The starting design was a 77-residue helical minibinder set against an acyl carrier protein from an unclassified Brevundimonas.

Target sequence: MSENPAERSLSLVTKVIASEFGVDASQITPATVAGDILGWDSFSHGSVILELENEIGTILPLERTLELQTVGELAQLIEEFLN

Starting design: MTEEELDRRIERILRILDALYAEEERRAGVAVSPEERERRRRRHAADLRRNGGSLAAVKAGFKAEEADLRRERRRRR

Folding the sequences together gives this model.
Amino acid sequence: MSENPAERSLSLVTKVIASEFGVDASQITPATVAGDILGWDSFSHGSVILELENEIGTILPLERTLELQTVGELAQLIEEFLN
Amino acid sequence: MTEEELDRRIERILRILDALYAEEERRAGVAVSPEERERRRRRHAADLRRNGGSLAAVKAGFKAEEADLRRERRRRR
């Protein structure tokens, strides 16, 4: 079953966050913010972005990601770098 | 891992650290000199080469530099 680009980006972002912070992917929604996830701080945000770059194979604009509030917003940004 | 692969990994991590530092400097209302930024970057580059390109391994150094930025803010007040 194929996912559309929005579903693919959200799924990828959710997977990376769940893995980075050791949380169940079901706890993560588009409305989730960094404050909802134990251990997500400025340094670990860099870790999330590095892993996302690894998964998609391209450099991401880290400064834009720092302005975002929610997982959904991050997924929308990542969608720009998918096909 | 080849030396070229390690170099690319280190540069990607350094770009991430640069952006994180810029955000912390903005929040603290301070600017470090270009010379201090380069010394800081070189320290992290050396650490990353020794640790095989591990972002986690430079966390303590990053946090120490972050604390220095907050002390600079207090001095300016």

All structures and binding outcomes here were predicted by computation, and none was measured.

On the binder's first helix, Ile13, Ile16, Ala19 and Leu20 covered a patch formed by the target's Ser42, Gly46, Leu50 and Leu62, while Arg12 paired with target Glu53. On its third helix, Leu55, Val58, Lys59 and Phe62 surrounded target Phe43, and Lys63 formed a salt bridge with target Asp41. Below, residues belong to the binder unless marked as the target's.

With leucine in place of Ile16 and valine in place of Leu55, the first design was predicted to bind more weakly. Position 16 lost target Gly46 and Leu50, and the shorter valine no longer reached target Ser47. Both remained hydrophobic, suggesting that shape and reach mattered.

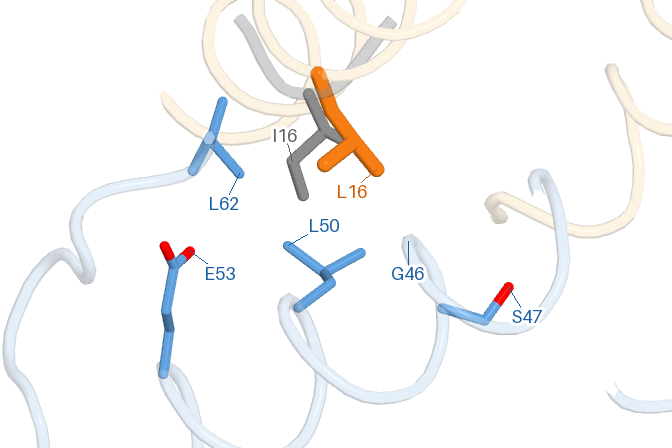
Leucine (orange) in place of Ile16 (gray), with target Gly46, Leu50 and Leu62 in blue. Only one of the repeated predictions is pictured each time, with dashes for its possible hydrogen bonds; a bond that most other predictions lack is treated as absent in the text.

Tyrosine in place of both Ile16 and Phe62, phenylalanine in place of Leu20 and arginine in place of Glu24 were strongly disfavored by the calculation. No reliable pose emerged. Rings at 16 and 20 may have crowded the surface around target Gly46 and Ser42.

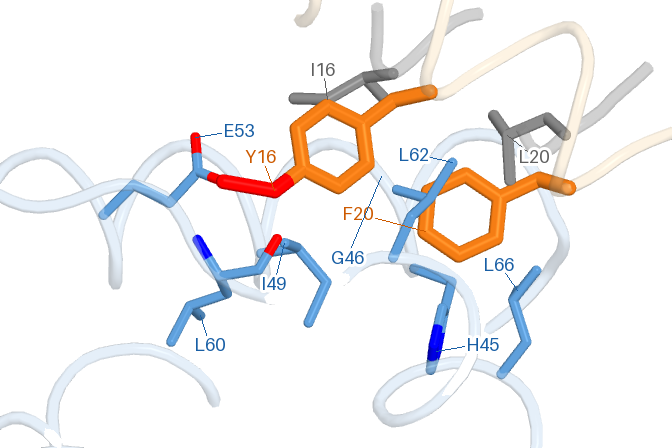
Tyrosine and phenylalanine in place of Ile16 and Leu20, near target Gly46 and Leu62.

Isoleucine in place of Ala19 and valine in place of Lys63 left predicted binding about the same. The larger residue at 19 reached target Glu63 as well as Leu62, but valine gave up the salt bridge to target Asp41. Gains and losses may have cancelled.

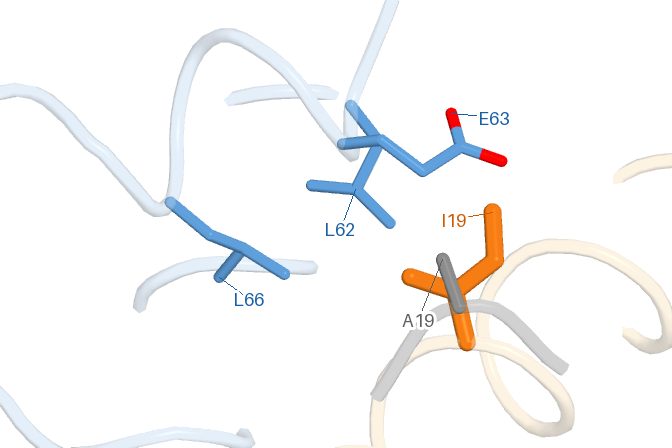
Isoleucine in place of Ala19, beside target Leu62, Glu63 and Leu66.

With isoleucine in place of Leu20, aspartate in place of Lys59 and tyrosine in place of both Glu23 and Phe62, the modelled interface deteriorated. Tyr23 settled against target Leu66, but position 62 lost target Phe43, perhaps because its new hydroxyl suited that nonpolar cluster poorly.

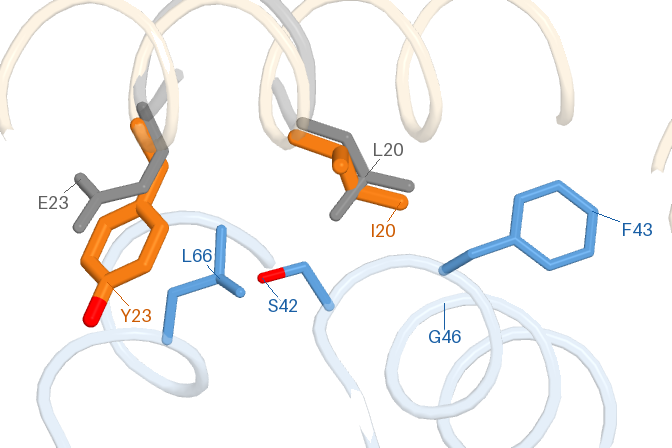
Isoleucine and tyrosine in place of Leu20 and Glu23, near target Ser42 and Leu66.

Asparagine, histidine, leucine and tryptophan in place of Ile16, Leu20, Lys59 and Phe62, respectively, were predicted to weaken binding greatly. The binder could not be placed with confidence. Polar groups facing the hydrophobic patch around target Leu50 and Leu62 were one plausible cause.

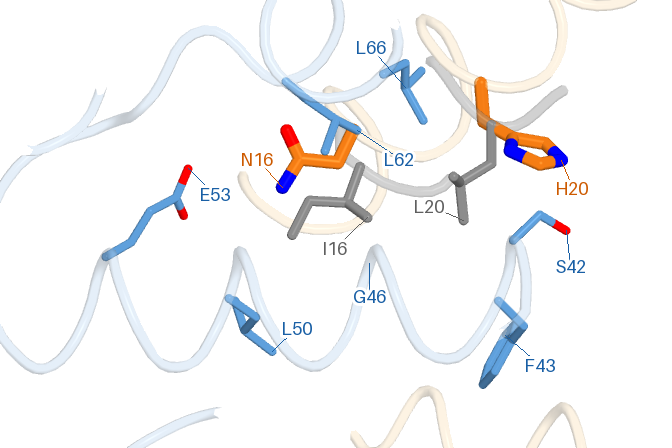
Asparagine and histidine in place of Ile16 and Leu20, laid onto the earlier pose near target Ser42, Leu50 and Leu62.

Valine in place of Ala19 and arginine in place of Lys59 were predicted to strengthen binding, and this became the best design so far. Valine added target Glu63 to the existing contact with target Leu62, plausibly filling space that alanine had left. Arginine lay against target Phe43 as lysine had, and Glu24 gained a hydrogen bond to target Ser42. Both changes were carried forward, their separate contributions unknown.

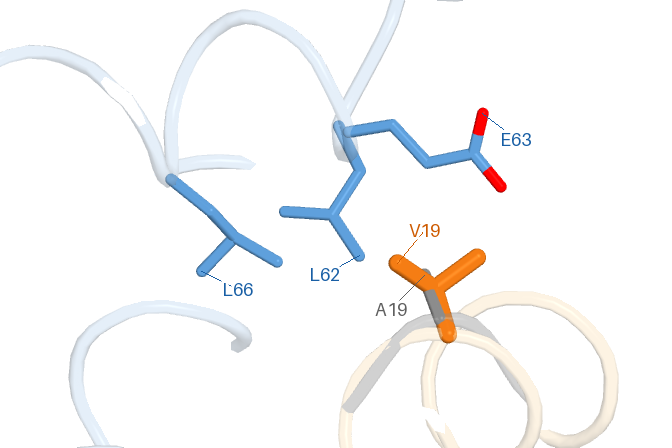
Valine in place of Ala19, beside target Leu62, Glu63 and Leu66.

A design with alanine in place of Ile13 and serine in place of Gly61 was predicted to bind far more weakly. Alanine fell short of target Leu50, which isoleucine had covered. Position 61 made no lasting target contact either way, though serine might have disturbed the binder's own packing.

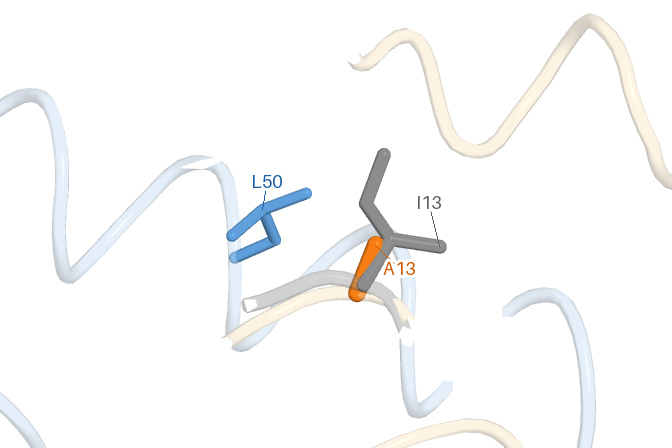
Alanine in place of Ile13, with target Leu50.

Leucine in place of Val19 and methionine in place of Phe62 were heavily disfavored by the calculation, leaving no dependable pose. Leucine may have fitted poorly beside target Leu62, or flexible methionine may have been a poor substitute for a ring against target Phe43.

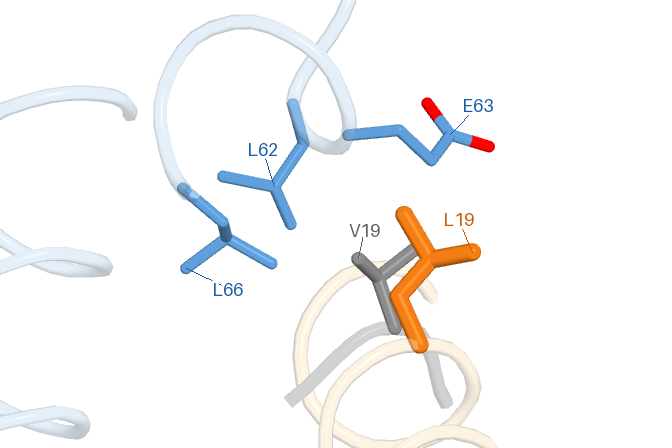
Leucine in place of Val19, beside target Leu62, Glu63 and Leu66.

With tryptophan in place of both Ile13 and Leu20, threonine in place of Leu17 and alanine in place of Glu23, the modelled interface deteriorated sharply. Both tryptophans found new contacts, but position 13 left target Leu50 and position 17 lost target Phe43. Added bulk apparently could not replace the original fit.

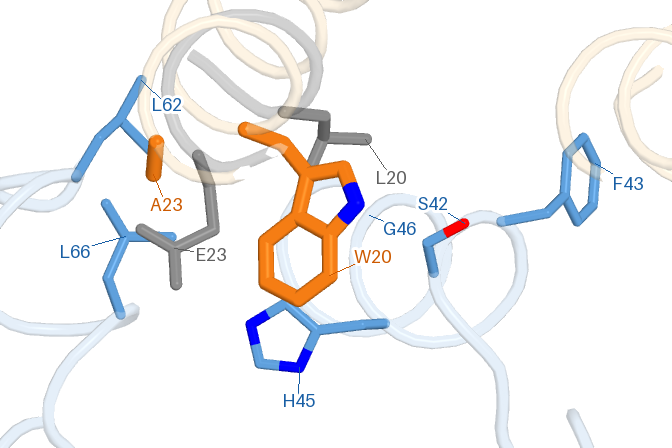
Tryptophan and alanine in place of Leu20 and Glu23, near target Ser42, His45 and Leu66.

Tyrosine in place of Glu24 and asparagine in place of Lys63 were predicted to weaken binding. The hydrogen bond to target Ser42 and the salt bridge to target Asp41 both disappeared, a loss that probably mattered because nothing replaced them.

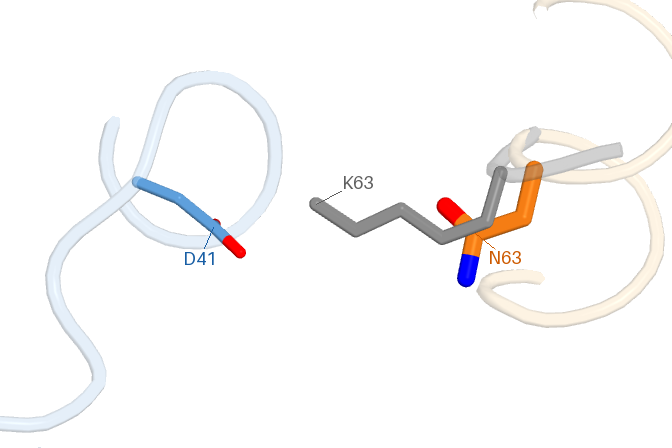
Asparagine in place of Lys63, with target Asp41.

Proline in place of Glu24, valine in place of Ala56 and tyrosine in place of both Leu55 and Arg59 made little difference to predicted binding. Tyr55 reached target Gly46 and hydrogen-bonded to the backbone of target Phe43, possibly offsetting the lost polar links to target Ser42 and Asp41.

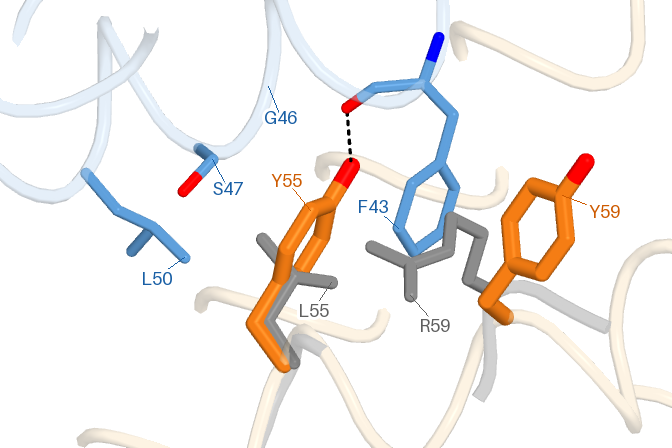
Tyrosines in place of Leu55 and Arg59, near target Phe43, Gly46, Ser47 and Leu50.

Methionine, proline, lysine and glutamate in place of Leu17, Val19, Glu23 and Lys63, respectively, gave much weaker predicted binding and an uncertain pose. Proline could have distorted the first helix where it met target Leu62, and glutamate could have repelled target Asp41.

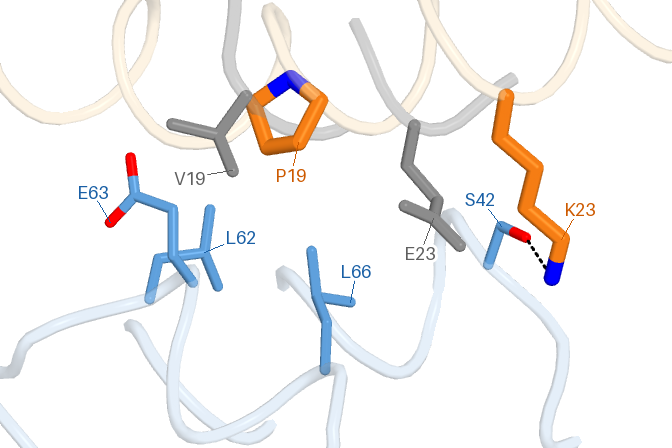
Proline and lysine in place of Val19 and Glu23, near target Leu62, Glu63 and Leu66.

A design with isoleucine, alanine, phenylalanine and glutamate in place of Val30, Glu38, Leu55 and Ala56, respectively, was predicted to bind more tightly. Phenylalanine kept leucine's contacts with target Phe43, Ser47 and Leu50 and added target Gly46, where the absence of a side chain leaves room for a ring. Positions 30 and 38 made no lasting target contact and 56 only grazed target Phe43, so Phe55 was the likeliest contributor, though it was not tested alone. All four changes passed into the best design so far.

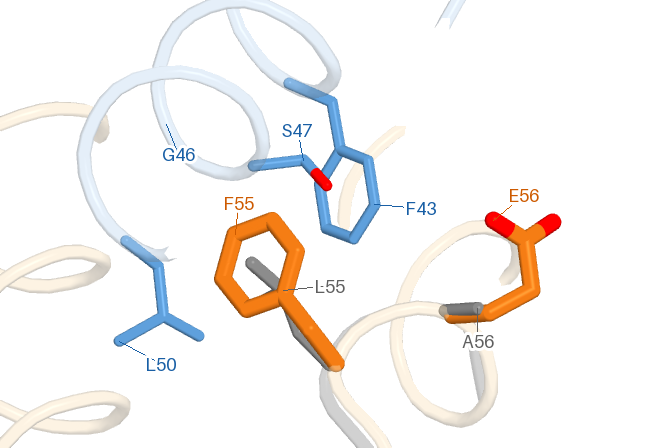
Phenylalanine and glutamate in place of Leu55 and Ala56, near target Phe43, Gly46, Ser47 and Leu50.

With glutamine in place of Arg9 and tyrosine in place of Lys63, predicted binding held level. Position 9 remained peripheral. Tyrosine traded the salt bridge for a hydrogen bond to target Asp41 and contact with target Phe43, apparently an even exchange.

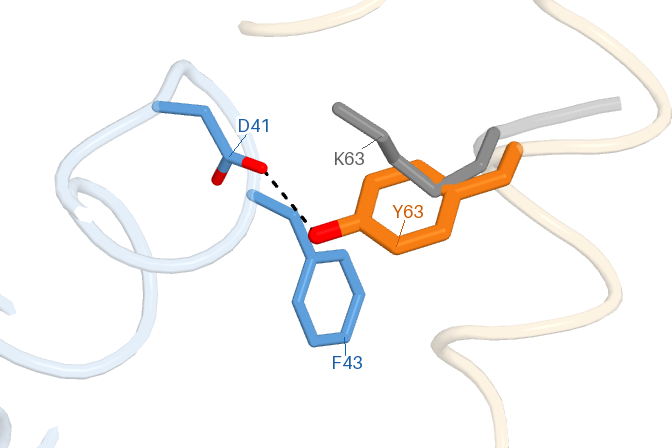
Tyrosine in place of Lys63, beside target Asp41 and Phe43.

Glutamate in place of Val19 and isoleucine in place of Asp47 were disfavored by the calculation. Glu19 hydrogen-bonded to the backbone of target Glu63, but Ile16 lost target Leu62 and Glu24 lost its bond to target Ser42. With position 47 outside the interface, a negative charge beside the target's Leu62 and acidic Glu63 seemed the likelier problem.

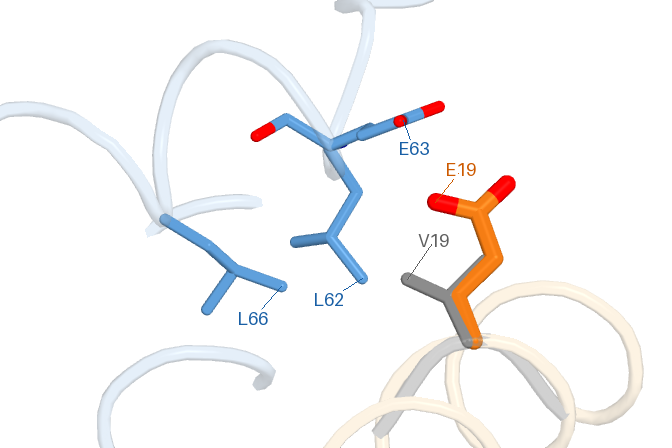
Glutamate in place of Val19, beside target Leu62, Glu63 and Leu66.

Leucine in place of both Phe55 and Phe62 was predicted to weaken binding severely. Position 62 still touched target Phe43, but position 55 and Val58 no longer did, and Arg59 took over the salt bridge to target Asp41 from Lys63. Removing both rings appeared to loosen the cluster around target Phe43.

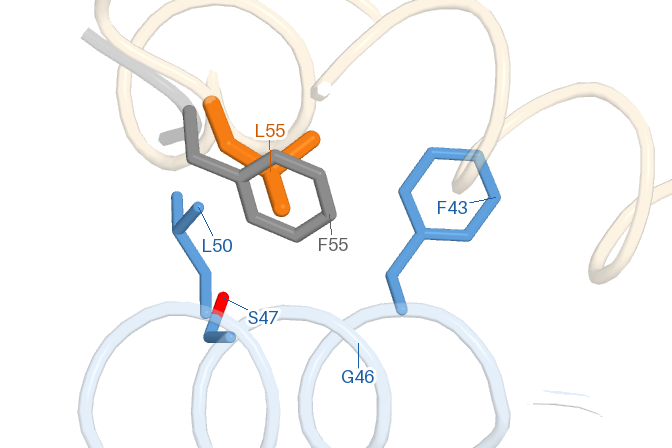
Leucine in place of Phe55, near target Phe43, Gly46, Ser47 and Leu50.

Lysine in place of Arg9 and tryptophan in place of Phe55 left predicted binding essentially unchanged, and neither was kept. Position 9 lost only glancing contacts, and tryptophan covered the same target residues as phenylalanine, suggesting room for a larger ring but no clear benefit.

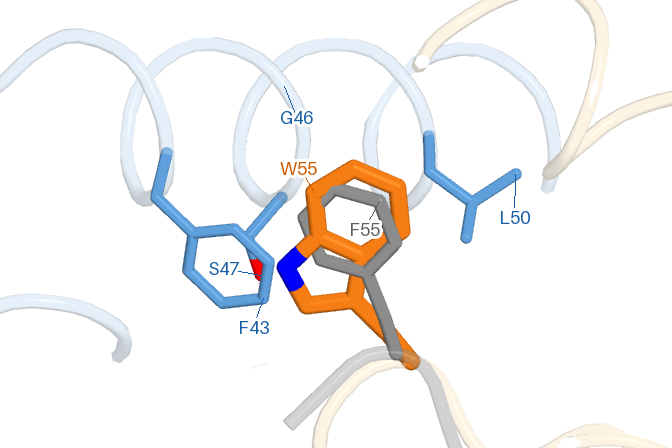
Tryptophan in place of Phe55, near target Phe43, Gly46, Ser47 and Leu50.

The best design overall carried Val19, Ile30, Ala38, Phe55, Glu56 and Arg59. It was predicted to bind far more tightly than the starting design, with a confidently modelled interface.

Final design: MTEEELDRRIERILRILDVLYAEEERRAGIAVSPEERARRRRRHAADLRRNGGSFEAVRAGFKAEEADLRRERRRRR

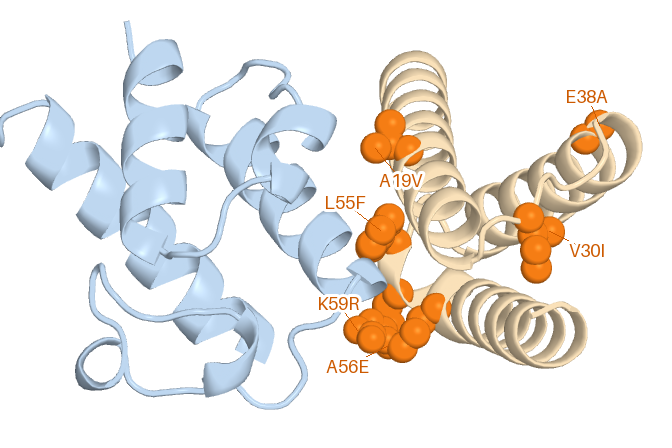
The final complex, with the target pale blue, the binder pale orange and side chains that differ from the start as orange spheres.

Taken together, the predictions favored a binder that enclosed target Phe43, using an aromatic residue at 55 and phenylalanine at 62, supported by Leu17, Val58 and the long side chain of Arg59. Along the first helix they favored aliphatic side chains: isoleucines at 13 and 16 over target Leu50, valine at 19 against target Leu62, and leucine at 20. Polar partners lined the rim, with Arg12 at target Glu53, Glu24 at target Ser42 and Lys63 at target Asp41, although the latter two links appeared replaceable when other contacts were gained.

The calculations disfavored designs that put polar or bulky aromatic residues at 16 and 20, alanine or tryptophan at 13, or leucine, glutamate or proline at 19, as well as every design that replaced Phe62. Because changes always came in groups, these preferences at single positions remained inferences.